# Mutations at the interface of a minibinder and an LprI-like domain

The binder covers a largely helical surface of the target, a lysozyme inhibitor LprI-like N-terminal domain-containing protein. Leucine and proline side chains offer nonpolar patches there, amid charged residues and threonine-bearing stretches of helix and loop.

Target sequence: MPSICADAPNQAEGTLCAKRKLEAAEAGMARARDALQAKLDPVGRRNLDLAQQAWRRFRDLECHLETGYDADNLDRNGTIMPMLLGECATALTERRARDLTDQMACPGGDLSCER

Starting minibinder: QPIFSVDRRSLRRSPNYRPALALFRKMLAEASGDDDDDDGGGLSPDDILDLIFFMAWLMQQNA

All structures and effects are computed, not measured, and come from comparing predicted interfaces. Each trial alters the reference, meaning the best design so far. Mutated residues belong to the binder, and the partners they contact belong to the target.

## The third helix and the chain ends

Trial 1 changes aspartate 50 to serine in the third helix, where the aspartate rests against target Lys19. Predicted binding is about the same, and the starting design remains the reference. Serine keeps the contact, suggesting that a small neutral residue suffices in this setting.

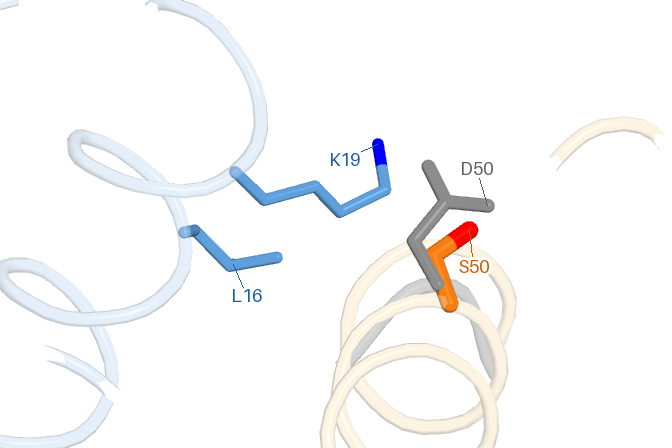
Aspartate 50 to serine beside target Leu16 and Lys19, with the old side chain gray, the new one orange and target residues blue. Each close-up shows one of several predicted models, with close polar atoms joined by dashes; the text counts only contacts that most of the models share.

Trial 2 mutates glutamine 1 to glutamate, at a terminus with no steady target contact. The predicted effect is neutral, so the reference stands. Glu1 forms a salt bridge with target Arg33 and binder Met27 reaches target Pro82, but binder Asn62 loses its hydrogen bond to target His64. These changes may offset one another.

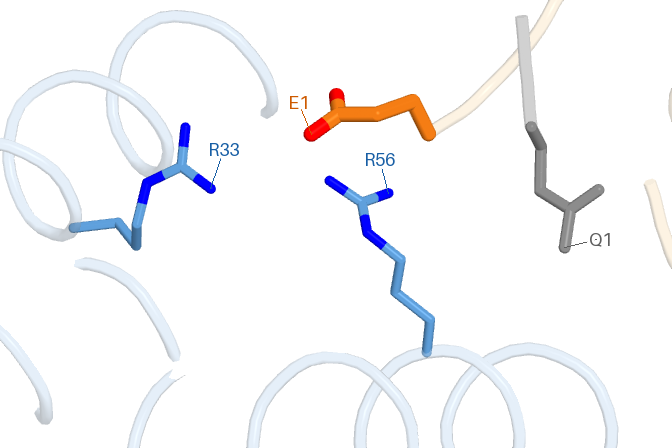
Glutamine 1 to glutamate, with target Arg33 and Arg56.

Trial 3 takes asparagine 62 to glycine in the C-terminal tail, where the asparagine hydrogen-bonds to target His64. The variant is predicted to bind better and becomes the reference. Gly62 only grazes target His64 and Ala71. Its backbone freedom may let the tail settle more comfortably, outweighing the lost bond.

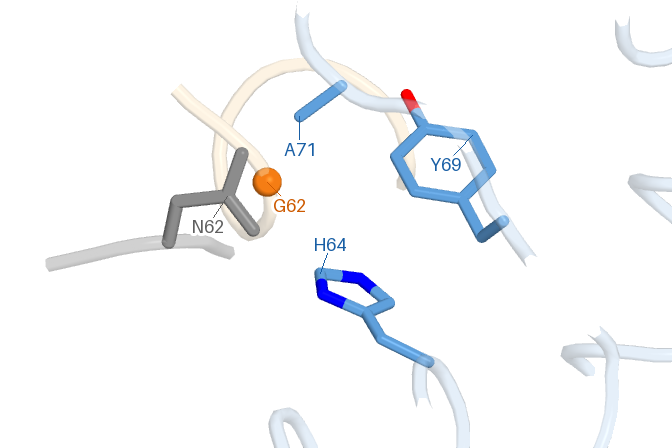
Asparagine 62 to glycine near target His64, Tyr69 and Ala71.

Trial 4 combines proline 2 to arginine with methionine 59 to phenylalanine. Pro2 has no stable partner, while Met59, in the third helix, lies against target Leu74. The predicted effect is positive, and both mutations are carried forward. Arg2 remains unengaged, but Phe59 contacts target Tyr69 as well as Leu74. Binder Ile3, Phe4 and Pro19 also gain contacts with target Lys19, Glu26 and Leu74, respectively. Aromatic packing is a plausible cause, although neither mutation is tested alone.

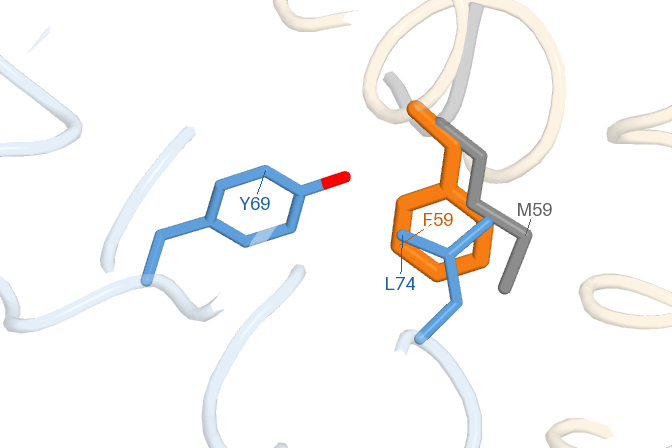
Methionine 59 to phenylalanine, with target Tyr69 and Leu74.

## The acidic face opposite target Lys19 and Arg20

Trial 5 pairs glycine 41 to alanine with aspartate 47 to glutamate. Gly41 sits in a loop without steady contacts; Asp47, in the third helix, touches target Leu16 and forms a salt bridge with Arg20. The pair is predicted to bind much worse and is dropped. Glu47 preserves both interactions, and Ala41 brushes target Asn10 and Glu13. However, binder Asp50 loses a salt bridge to target Lys19, and binder Ile3 and Phe4 lose their recently gained contacts. Either a longer acid or a stiffer loop could shift the fit.

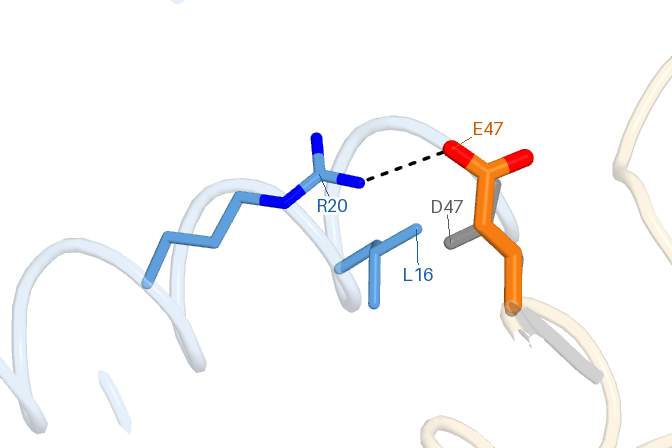
Aspartate 47 to glutamate, with target Leu16 and Arg20.

Trial 6 converts aspartate 50 to glutamate. In this reference, Asp50 both packs and pairs its charge with target Lys19. The predicted effect is strongly negative, and aspartate stays. Glu50 adds target Leu16 and an Arg20 salt bridge, but approaches the like-charged target Glu23, while binder Leu51 loses Leu16. Since serine was tolerated earlier, the extra length probably matters, bringing repulsion and crowding.

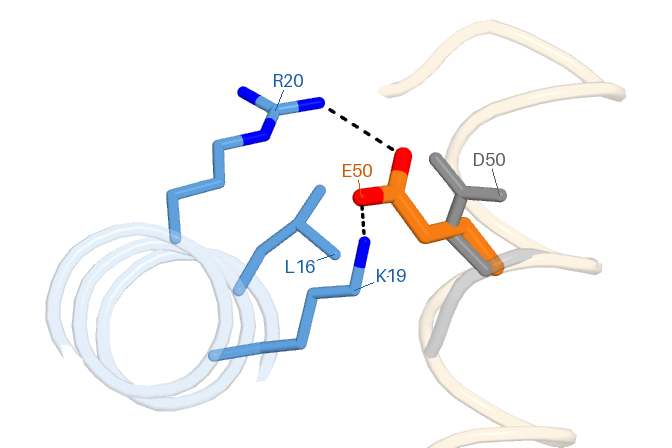
Aspartate 50 to glutamate among target Leu16, Lys19 and Arg20.

Trial 7 joins methionine 27 to leucine with aspartate 47 to threonine. Met27, in the second helix, touches target Gln11, Ala12, Thr79 and Pro82, while Asp47 contacts Leu16 and Arg20. Predicted binding is far worse, and neither mutation is kept. Leu27 reaches only Gln11 and Thr79, and Thr47 retains Leu16 without the salt bridge. Reduced reach and lost charge could both contribute.

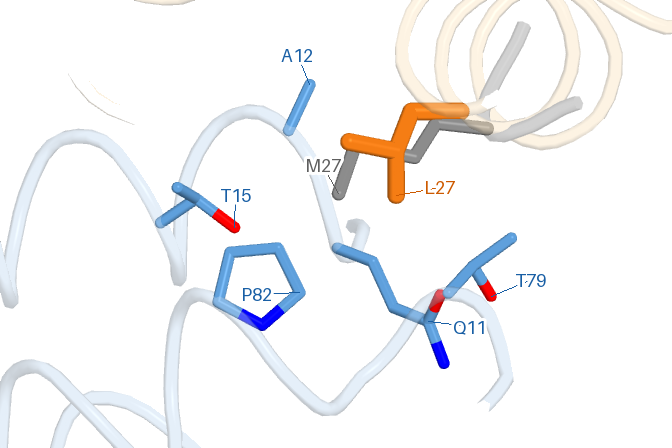
Methionine 27 to leucine, with target Gln11, Ala12, Thr15, Thr79 and Pro82.

## The N-terminal loop

Trial 8 changes isoleucine 3 to glutamate, replacing a side chain that leans on target Lys19. The variant is predicted to bind worse and is set aside. Despite its complementary charge, Glu3 finds no steady partner. Nonpolar contact with the lysine's hydrocarbon stem may be more useful here.

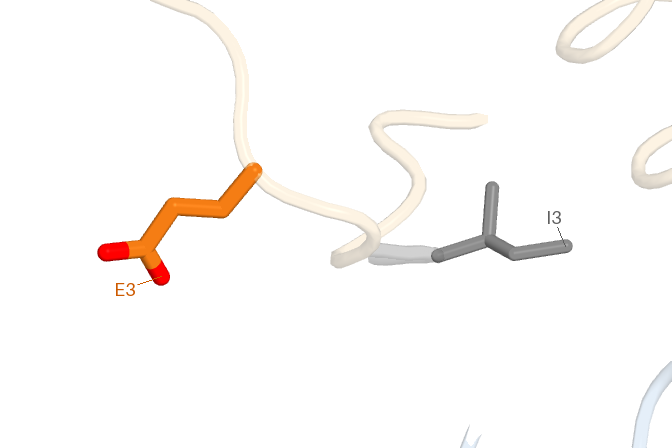
Isoleucine 3 to glutamate, with the old binder laid onto the new pose and no target residue close enough to draw.

Trial 9 shortens glutamine 1 to asparagine, again at the unengaged terminus. A large negative effect is predicted, so Gln1 remains. Asn1 makes only glancing contact with target Glu26, while binder Ile3 and Phe4 lose target Lys19 and Glu26, respectively. The loop may be repositioned, but the contacts do not explain why so small a change costs so much.

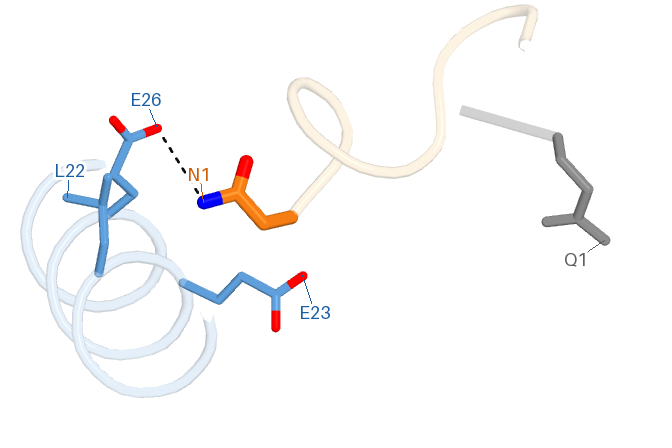
Glutamine 1 to asparagine near target Leu22, Glu23 and Glu26, with the old binder laid onto the new pose.

## The patch around target Leu74, Thr79 and Pro82

Trial 10 mutates phenylalanine 59 to tyrosine, at the ring lying against target Tyr69 and Leu74. This design is predicted to bind much worse and is not retained. Tyr59 keeps both partners, but binder Ile3, Pro19 and Leu51 lose target Lys19, Leu74 and Leu16, respectively. Accommodating the hydroxyl may displace the binder.

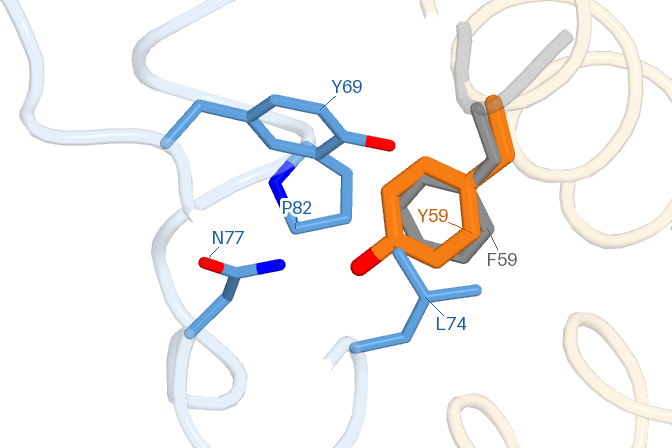
Phenylalanine 59 to tyrosine, with target Tyr69, Leu74, Asn77 and Pro82.

Trial 11 takes methionine 27 to glutamine, at the side chain spanning target Gln11, Ala12, Thr79 and Pro82. The predicted effect is strongly negative, leaving the reference unchanged. Gln27 hydrogen-bonds to target Thr15 and the Thr79 backbone but, like leucine, misses Pro82. The new bonds probably fail to repay the cost of burying an amide and losing nonpolar packing.

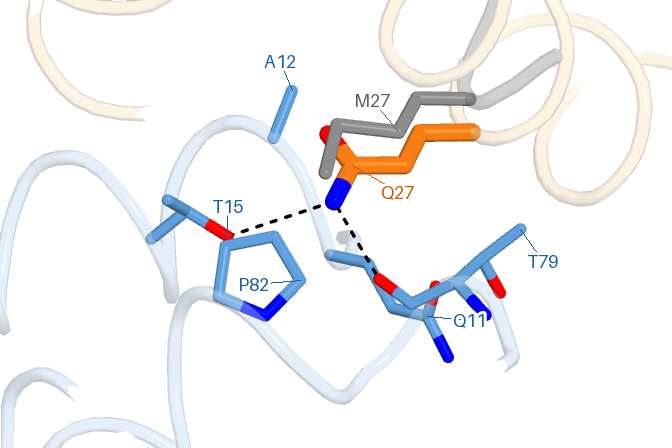
Methionine 27 to glutamine among target Gln11, Ala12, Thr15, Thr79 and Pro82.

Trial 12 combines leucine 23 to tyrosine with glycine 62 to serine. Leu23, in the second helix, rests on target Thr79 and Pro82; Gly62 skims His64 and Ala71. The combination is predicted to bind far worse and is discarded. Tyr23 keeps those partners and adds hydrogen bonds to the backbone of target Asn77 and Gly78, while Ser62 meets Tyr69. Contacts rearrange elsewhere, with binder Pro19 losing target Leu74. Added bulk or reduced tail flexibility may be responsible.

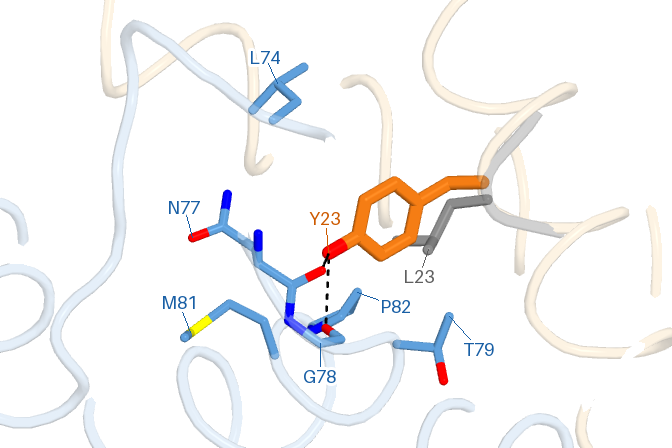
Leucine 23 to tyrosine, with target Leu74, Asn77, Gly78, Thr79 and Pro82.

## The rim and the surface around target Leu16

Trial 13 makes two mutations, leucine 43 to methionine and phenylalanine 59 to methionine. Leu43 sits in a loop against target Glu13 and Leu16, and Phe59 contacts Tyr69 and Leu74. Predicted binding is worse, so both are dropped. Met43 adds target Ala12, but Met59 scarcely reaches either partner, and binder Asp50 loses its salt bridge. This fits a benefit from the ring without isolating it.

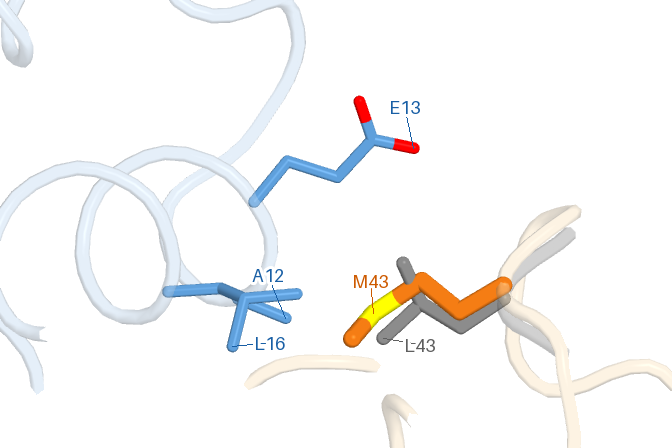
Leucine 43 to methionine, with target Ala12, Glu13 and Leu16.

Trial 14 changes alanine 63 to glutamine at the C-terminus, which has no steady contact. The predicted effect is positive, and this variant becomes the reference. The backbone of Gln63 hydrogen-bonds to target Arg57, so the side chain may help indirectly by positioning the tail.

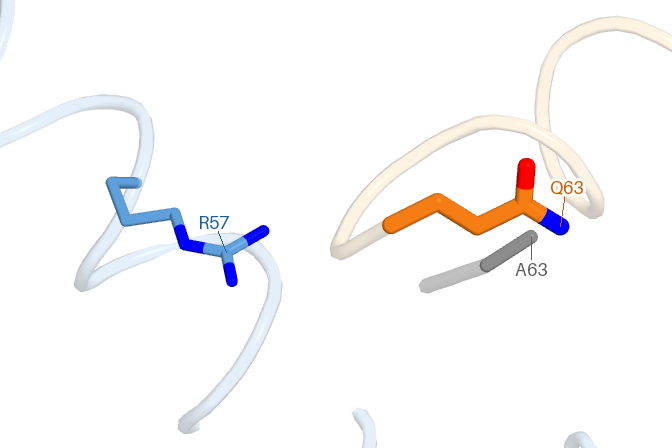
Alanine 63 to glutamine beside target Arg57.

Trial 15 converts leucine 51 to methionine in the third helix, where leucine covers target Ala12, Thr15 and Leu16. The variant is predicted to bind much worse, and leucine stays. Met51 keeps all three partners, but binder Asp50 loses its salt bridge to target Lys19. Leucine's branched shape may seat the helix better.

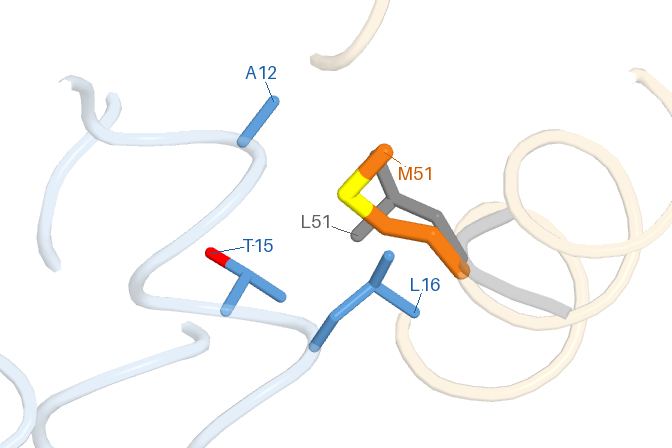
Leucine 51 to methionine against target Ala12, Thr15 and Leu16.

Trial 16 mutates isoleucine 3 to leucine; in this reference, Ile3 only lightly touches target Lys19. The predicted effect is negative, and the mutation is not kept. Leu3 lies against target Glu23 instead, and binder Phe54 gains target Leu22. With glutamate also disfavored, isoleucine's particular shape may matter for the loop.

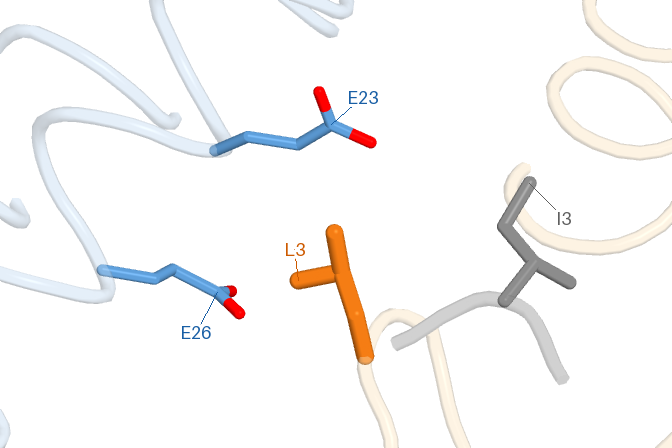
Isoleucine 3 to leucine near target Glu23 and Glu26, with the old binder laid onto the new pose.

Trial 17 changes lysine 26 to glutamate in the second helix, where the lysine lies along target Thr79. Predicted binding is essentially unchanged, and the reference stands. Glu26 keeps that contact, although binder Met27 loses target Gln11. Charge appears to matter little at this position.

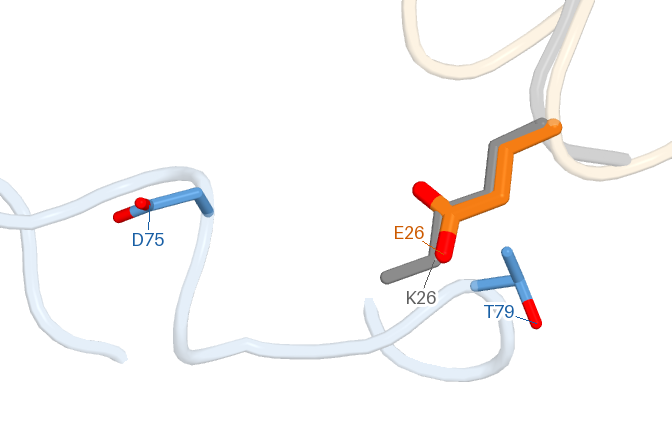
Lysine 26 to glutamate, with target Asp75 and Thr79.

## The interface as a whole

The best design comes from trial 14 and carries proline 2 to arginine, methionine 59 to phenylalanine, asparagine 62 to glycine and alanine 63 to glutamine. It is predicted to bind far better than the start, with a confidently modelled interface.

Final sequence: QRIFSVDRRSLRRSPNYRPALALFRKMLAEASGDDDDDDGGGLSPDDILDLIFFMAWLFQQGQ

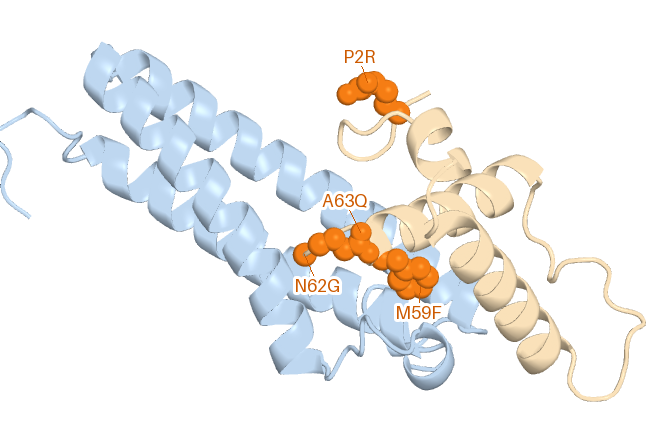
The final complex, with the target pale blue, the binder pale orange and side chains that differ from the start as orange spheres.

The predictions favor closely fitted nonpolar side chains: binder Met27 between target Ala12 and Pro82, Leu51 over target Thr15 and Leu16, and Phe59 against target Tyr69 and Leu74. Binder Phe4, Leu23, Phe54, Trp57 and Leu58 extend this packing, though none is mutated alone. At the edges, the favored design presents short acids at binder positions 47 and 50 to target Arg20 and Lys19, keeps Gln1 and Ile3, and ends in a Gly62–Gln63 tail whose backbone bonds to target Arg57.

The predictions disfavor polar groups at binder positions 27 and 59, a longer acid at 50, and even conservative replacements of Ile3 or Leu51. On this surface, they reward preserving the overall fit more than adding hydrogen bonds or salt bridges.